An antibody Fv against an MmcQ-like protein

The binder covers a surface of the MmcQ-like protein formed largely by loops, with neighboring strands and a helix at the rim. Exposed tyrosines and histidines lie beside lysines and arginines, offering both rings to pack against and positive charges to pair with. All structures and outcomes described here come from computation, not from measurement.

Target sequence: MDIEQVRDYCLQLPGVTEDAPYGPQMVVFRIEGKIFLHLPLEYADPRISIKLPPEEGQELRERYEAVSAAYHLNKRHWNDVLIENRFSEEQIKSWILESYRLVLNGLPKRLREKYSGA

Starting Fv, heavy and light variable domains: VH: EVKLVESGGGLVKPGGSLKLSCAASGFTFDDYEMSWVRQTADKRLEWVASIWDPGKTEYSGSVKGRFTISRDIARNILYLQMSSLRSEDTAMYYCARDGEDEPIFEHWGQGTLVTVSS VL: DVVVTQTPLSLPVSLGDQASISCRSSEVLPIYNGIINLEWYLQKPGQSPKLLIYKVFVRLPGVPDRFSGSGSGTDFTLKISRVEAEDLGVYYCFDNSRPDGKFGGGTKLEIK

Predicted complex (target, then binder):
Amino acid sequence: MDIEQVRDYCLQLPGVTEDAPYGPQMVVFRIEGKIFLHLPLEYADPRISIKLPPEEGQELRERYEAVSAAYHLNKRHWNDVLIENRFSEEQIKSWILESYRLVLNGLPKRLREKYSGA
Amino acid sequence: EVKLVESGGGLVKPGGSLKLSCAASGFTFDDYEMSWVRQTADKRLEWVASIWDPGKTEYSGSVKGRFTISRDIARNILYLQMSSLRSEDTAMYYCARDGEDEPIFEHWGQGTLVTVSS
Amino acid sequence: DVVVTQTPLSLPVSLGDQASISCRSSEVLPIYNGIINLEWYLQKPGQSPKLLIYKVFVRLPGVPDRFSGSGSGTDFTLKISRVEAEDLGVYYCFDNSRPDGKFGGGTKLEIK
Repeated sequence: MDIEQVRDYCLQLPGVTEDAPYGPQMVVFRIEGKIFLHLPLEYADPRISIKLPPEEGQELRERYEAVSAAYHLNKRHWNDVLIENRFSEEQIKSWILESYRLVLNGLPKRLREKYSGA
Repeated sequence: EVKLVESGGGLVKPGGSLKLSCAASGFTFDDYEMSWVRQTADKRLEWVASIWDPGKTEYSGSVKGRFTISRDIARNILYLQMSSLRSEDTAMYYCARDGEDEPIFEHWGQGTLVTVSS
Repeated sequence: DVVVTQTPLSLPVSLGDQASISCRSSEVLPIYNGIINLEWYLQKPGQSPKLLIYKVFVRLPGVPDRFSGSGSGTDFTLKISRVEAEDLGVYYCFDNSRPDGKFGGGTKLEIK
């Protein structure tokens, strides 16, 4: 999966916005203002940072060399995933969707209700 | 509300040992990186040690091999085992928790004083 | 090893002045995804340190916009456009770009 496919998939998710709060070299994707994916634009070996339950993230980091703690973020919650030629598109999309849902489920109830079924 | 309370400081002779505790409440303890940061009498701050996953620890060069960071997840307690104490280890020791998404010292305790003197 | 130096050690000001605090590292800070993990903390008398700015220039929610951070490479700056009484205390930069994080020596912002 490449950078453009990640961007396109994120923007298909309900209520997702895109911006660059840390400068032009990285784009983030948000639901109701909360980031669920960091997409750096300048790596030769493309990657994403996604939020997962801590226990799941730890298991993936132990299982896959292509998954590491996101050193520039909270390392319990955030995981760097190498996306090119390491995993199927279905697997990467599943993790992106999981990150989106984890962040969505952490929103106040009034905001979560806007996205029932997402 | 996040609350961090350090204890176990005191007066100890050079070469001695001391174990600090940090009681944590108001958050899911295992979801965060926890750290010790110390402040000497001249107000300089020094990061001491951090722990974020089972077996994932980092130490400053000044304490490596002498100090051990650990935690009891079930009791929500962070520990610092200090051994081979030196006069330069005299400081106020703070417990700190990182941010939900950022690798920052977002919450700090009030500190516990360690004095190493003959 | 990496040494992080702050200047000045003491910065006497009048309320309403601009203030500028320098943080310099002996080595270029690593860049991760175009990001530099350089932070600024304020410690008021009798309190624990409190984060103001992370990733060089990103203010935490509730930090007034009179605080701004900038810099790259080895040189970083915190500016306060109009100093208020609540801004007084000791400011620390923190190089969190490596596992072995390093604080600057501190800058005391105080009234003339």

Binder residues carry the prefix H: or L: for the heavy or light chain, and target residues carry none. Numbering runs sequentially along each chain and follows no antibody scheme. Each variant is compared with the parent sequence, the best design up to that point.

At the start, the heavy-chain complementarity-determining regions (CDRs) set acidic side chains against Lys51, Arg61, Lys75 and Arg76, while CDR-H3 hydrogen-bonds to Asn74. The light chain rests mainly on Tyr22, Tyr43 and Tyr71.

The first variant combines H:p.Asp30Gly, L:p.Tyr32Lys, L:p.Ile35Leu and L:p.Ser97Gly, and is computed to be unfavorable. In CDR-H1, glycine removes a like-charge approach to Glu55 but also a salt bridge to Arg76. In CDR-L1, lysine gives up the tyrosine's packing on Tyr71, while leucine adds Tyr22 and His72 to the existing Met26 contact. H:Gly30 keeps its backbone bond, and L:Gly97 loses only a marginal contact. The lost bridge and ring packing may outweigh the gains.

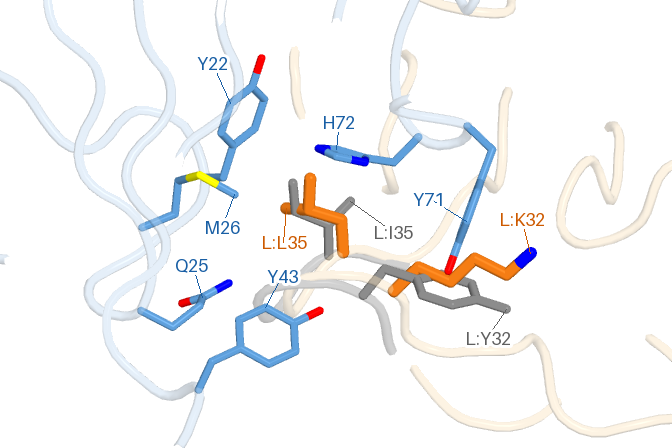
L:p.Ile35Leu and L:p.Tyr32Lys near Tyr22, Met26, Tyr43 and Tyr71, with old side chains gray, new ones orange and target residues blue. Dashes in these pictures mark polar contacts in a single prediction; some don't hold up in repeat predictions, and the text doesn't count them.

The single CDR-L1 edit L:p.Ile31Leu is computed to be favorable and enters the parent sequence. Neither side chain makes steady contact with the target. Nearby, L:Asn33 gains packing on Met26 and L:Ile35 on Gln25, while L:Lys55 loses a hydrogen bond to the His72 backbone. Any benefit is probably indirect, through the way the loop settles.

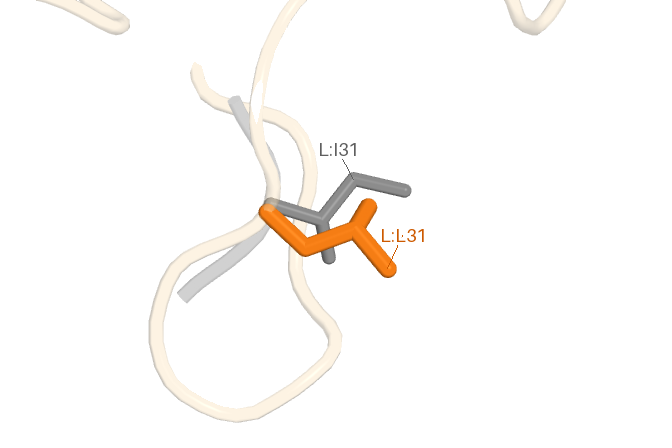
L:p.Ile31Leu, with no target residue close enough to be drawn.

In CDR-H2, H:p.Trp52Phe is computed to be unfavorable. Both rings pack on Lys75, though phenylalanine offers less surface to the lysine's hydrocarbon stem. Elsewhere, H:Glu100 loses a backbone hydrogen bond to Asn74 and H:Asp31 gains a salt bridge to Arg76, so the contacts give no clear explanation.

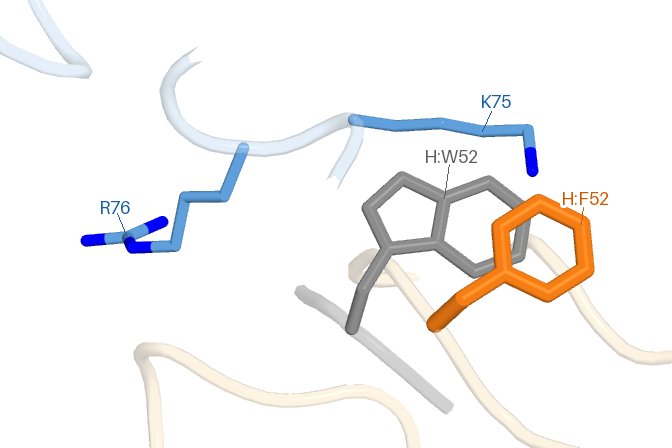
H:p.Trp52Phe beside Lys75 and Arg76.

Together, H:p.Tyr32Asn, H:p.Glu33Leu, H:p.Asp53Ser and L:p.Pro99Gly are computed to be unfavorable. H:Glu33 had paired with Lys75 and H:Asp53 with Arg76, and their neutral replacements cannot form these salt bridges. H:Asn32 only grazes Asn74, as the tyrosine did, and L:Gly99 exchanges packing on Tyr71 for a backbone hydrogen bond. Lost charge pairing is a plausible cause, although no edit is isolated.

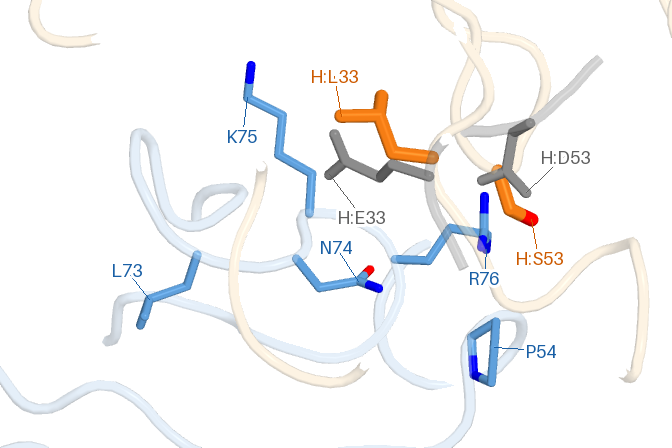
H:p.Glu33Leu and H:p.Asp53Ser beside Asn74, Lys75 and Arg76.

The pair H:p.Glu102Gln and L:p.Asn37Tyr is computed to be unfavorable. Glutamine keeps the CDR-H3 hydrogen bond to Tyr22, and tyrosine packs on His72 as asparagine did. However, L:Asn33 loses its backbone bond to Tyr43 and L:Ile35 leaves Gln25, so the bulkier ring may be displacing CDR-L1.

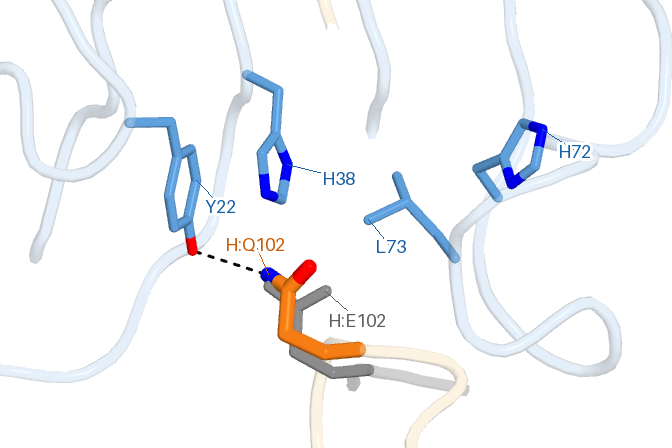
H:p.Glu102Gln with Tyr22, His38, His72 and Leu73.

On its own, the CDR-L3 edit L:p.Pro99Ala is computed to be unfavorable. Proline packs on Tyr71, whereas alanine finds no lasting contact. New polar contacts in the heavy chain, including a salt bridge from H:Asp53 to Arg61, apparently do not compensate in this background.

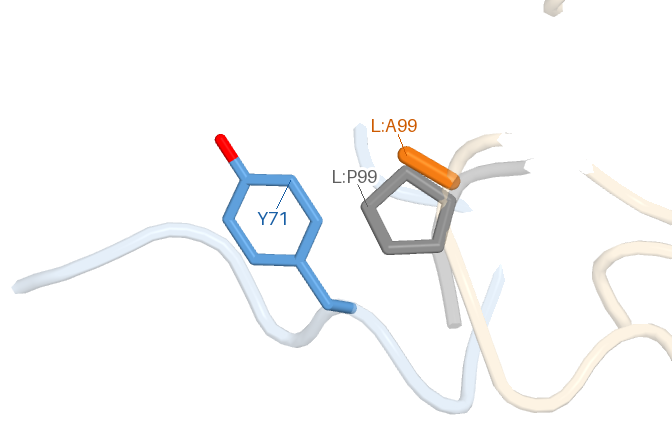
L:p.Pro99Ala beside Tyr71.

A variant carrying H:p.Asp101Leu, L:p.Tyr32Asn, L:p.Phe57Ser and L:p.Pro99Ala is computed to be strongly unfavorable. No reliable binding arrangement is predicted, so new contacts cannot be described. In the parent sequence, H:Asp101 pairs with Lys51 and hydrogen-bonds to Asn74 and Trp78. L:Tyr32 engages Tyr71, His72 and Asp80, L:Phe57 packs on Tyr22, and L:Pro99 packs on Tyr71. Removing a central charge and several rings at once probably leaves too little to position the Fv.

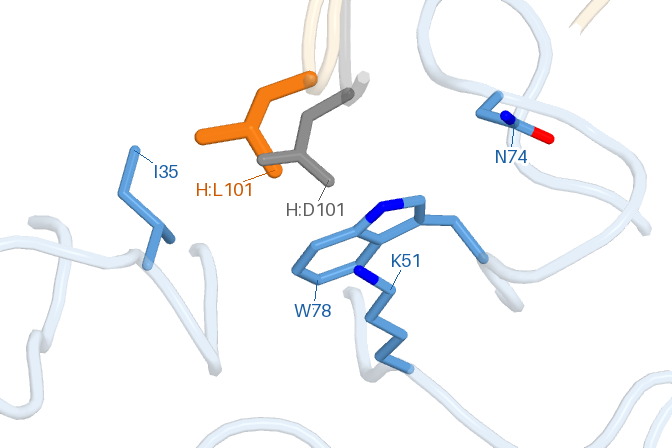
H:p.Asp101Leu laid onto the earlier design's pose, near Ile35, Lys51, Asn74 and Trp78.

Combining H:p.Asp31Trp with L:p.Ile35Val is computed to be favorable, and both edits join the parent sequence. Aspartate packed only on His77; the broad indole also reaches Pro53, Pro54 and Leu102, and the residue's backbone bonds to Asn74. Valine keeps Tyr22 and exchanges Gln25 for His72. The added nonpolar packing may help, but the credit cannot be divided between the edits.

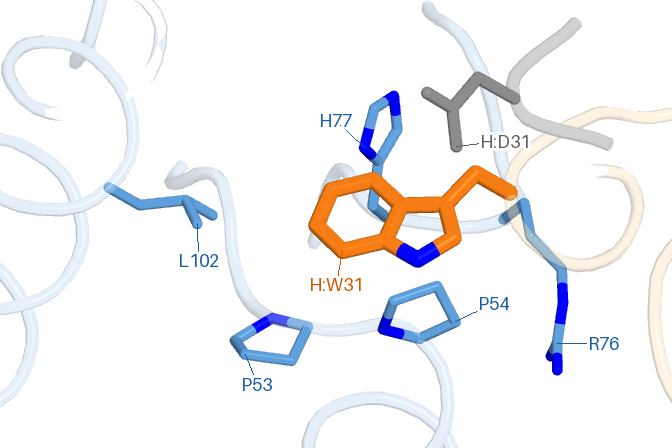
H:p.Asp31Trp among Pro53, Pro54, His77 and Leu102.

In CDR-H1, H:p.Tyr32Leu is computed to be strongly unfavorable. The tyrosine only brushes Asn74 and Arg76, and leucine makes no steady contact. Yet H:Asp30 loses its salt bridge to Arg76, H:Trp52 its backbone bond to Arg76, and H:Asp98 its hydrogen bond to Asn74. The ring probably supports the surrounding loops, a role that its own slight contact conceals.

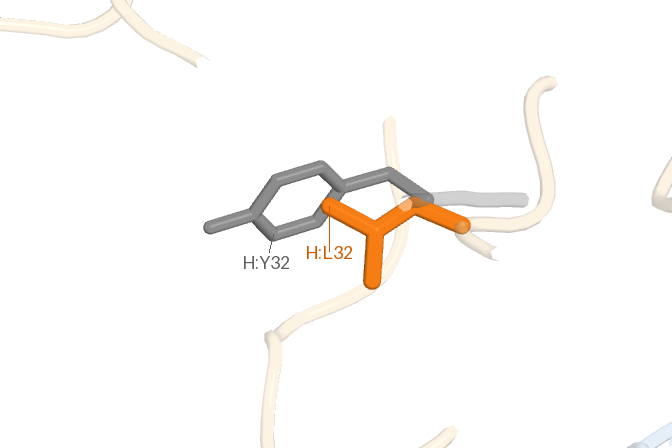
H:p.Tyr32Leu, with the old binder laid onto the new pose and no target residue close enough to be drawn.

Made in the current parent sequence, H:p.Trp52Phe is computed to be strongly unfavorable. Phenylalanine keeps the Lys75 packing and the backbone bond to Arg76, and adds packing on Ala69 and Arg76. Meanwhile the bridge from H:Asp30 to Arg76 disappears, as does a bond from L:Tyr32 to the Ala69 backbone. The results in both backgrounds suggest that the larger indole helps hold the wider interface in place.

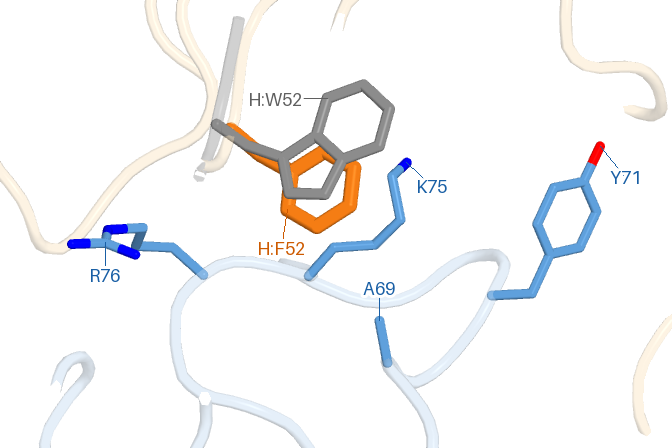
H:p.Trp52Phe with Ala69, Tyr71, Lys75 and Arg76.

The light-chain set L:p.Gly34Leu, L:p.Val35Ala, L:p.Phe57Trp and L:p.Val58Thr is computed to be unfavorable. Leucine adds packing on Gln25 and Glu42. However, L:Val35, L:Phe57 and L:Val58 all packed on Tyr22, and none of their replacements does so firmly. H:Asp101 also loses its bridge to Lys51. The fit around Tyr22 seems to depend on shape, since even the larger tryptophan only skims it.

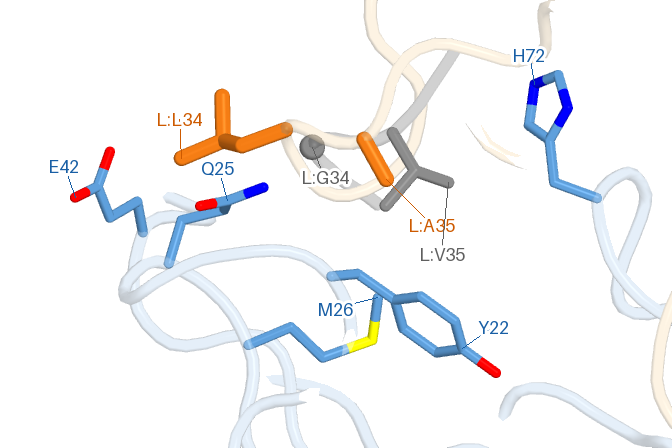
L:p.Gly34Leu and L:p.Val35Ala near Tyr22, Gln25, Met26, Glu42 and His72.

In CDR-H3, H:p.Pro103Asn is computed to be favorable and is carried forward. Asparagine preserves proline's packing on His72 and Leu73 and adds a backbone-to-backbone hydrogen bond with His72. Proline lacks a backbone NH and restricts the chain's conformation, so replacing it plausibly lets the two loops pair. L:Asn96 also gains a backbone bond to His72, although H:Trp31 withdraws from Pro53 and Leu102.

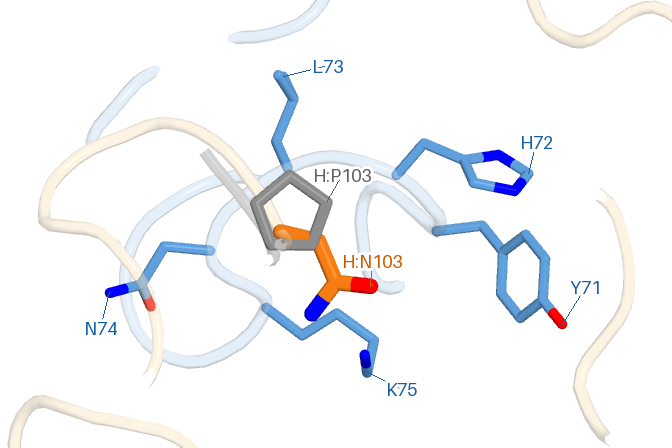
H:p.Pro103Asn alongside Tyr71, His72, Leu73 and Asn74.

The CDR-H3 pair H:p.Asp101Ala and H:p.Asn103Gly is computed to be strongly unfavorable. Alanine loses the Lys51 salt bridge and the bonds to Asn74 and Trp78, while glycine loses hold of His72 and Leu73. Backbone bonds from H:Gly99 and H:Glu100 to Asn74 vanish too. Glycine has a backbone NH, so that group alone seems insufficient; side chains are probably needed to seat the loop.

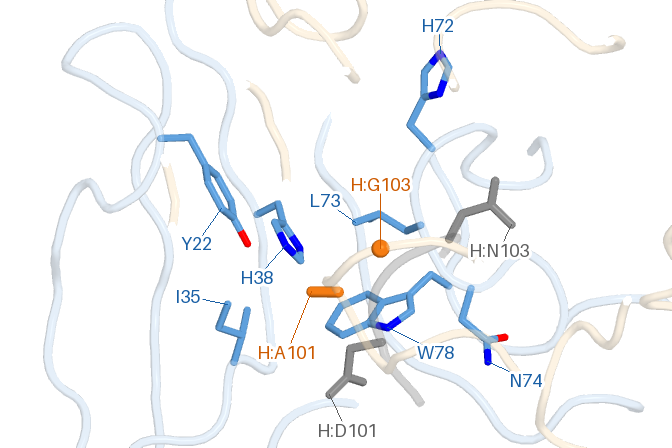
H:p.Asp101Ala and H:p.Asn103Gly near His72, Leu73, Asn74 and Trp78.

Taken together, H:p.Trp31Asp, H:p.Met34Leu, H:p.Ile104Val and L:p.Asn96Thr are computed to be favorable and pass into the parent sequence. The restored aspartate gives up Pro54, keeps the His77 packing and the Asn74 bond, and adds a backbone bond to His77. H:Asp98 regains its bond to Asn74, while L:Thr96 loses the bond to His72. H:Leu34 and H:Val104, like their predecessors, have no steady target contact. The source of the gain is unclear, but tryptophan appears dispensable here.

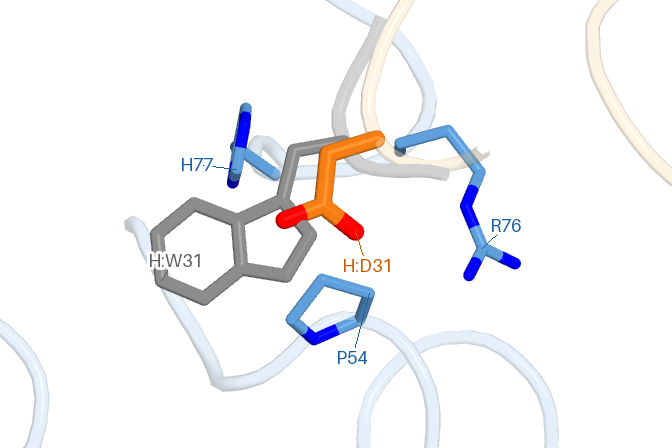
H:p.Trp31Asp beside Pro54, Arg76 and His77.

In this background, L:p.Pro99Ala is computed to be essentially neutral and is not adopted. Proline now only grazes Tyr71, and alanine makes a backbone hydrogen bond to it. The earlier penalty may therefore reflect packing that proline no longer supplies.

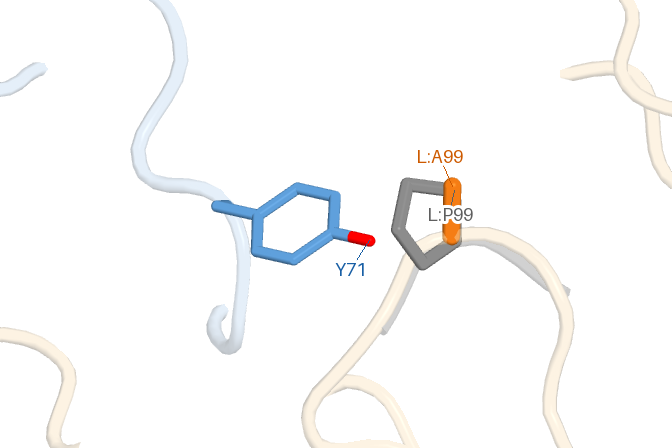
L:p.Pro99Ala next to Tyr71.

The best design carries H:p.Met34Leu, H:p.Pro103Asn, H:p.Ile104Val, L:p.Ile31Leu, L:p.Ile35Val and L:p.Asn96Thr. It is computed to be far more favorable than the starting Fv, and its interface is predicted with confidence.

Final sequence: VH: EVKLVESGGGLVKPGGSLKLSCAASGFTFDDYELSWVRQTADKRLEWVASIWDPGKTEYSGSVKGRFTISRDIARNILYLQMSSLRSEDTAMYYCARDGEDENVFEHWGQGTLVTVSS VL: DVVVTQTPLSLPVSLGDQASISCRSSEVLPLYNGVINLEWYLQKPGQSPKLLIYKVFVRLPGVPDRFSGSGSGTDFTLKISRVEAEDLGVYYCFDTSRPDGKFGGGTKLEIK

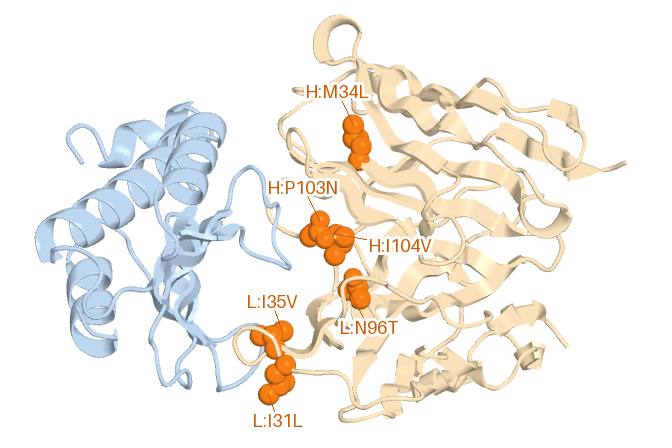
The whole final complex, with the target pale blue, the binder pale orange and side chains that differ from the start as orange spheres.

Against this target, the predictions favor a CDR-H3 that hydrogen-bonds along the loop from His72 to Asn74, with H:Asn103 at His72 and H:Asp101 engaging Lys51, Asn74 and Trp78. They favor acidic partners for the basic rim: H:Glu100 at Lys51, H:Glu33 at Lys75, and H:Asp53 at Arg61 and Arg76. On the light chain, they favor the ring of L:Tyr32 at Tyr71, the amide of L:Asn33 at Tyr43, and close nonpolar packing of L:Val35, L:Phe57 and L:Val58 on Tyr22. Much of the evidence for these preferences comes from combined edits or retained contacts.

Single edits give the clearest support for H:Asn103 over proline, L:Leu31 over isoleucine, and keeping the aromatic H:Trp52 and H:Tyr32. The predictions argue against shrinking those rings, stripping the salt bridges, truncating CDR-H3 side chains or loosening the packing around Tyr22.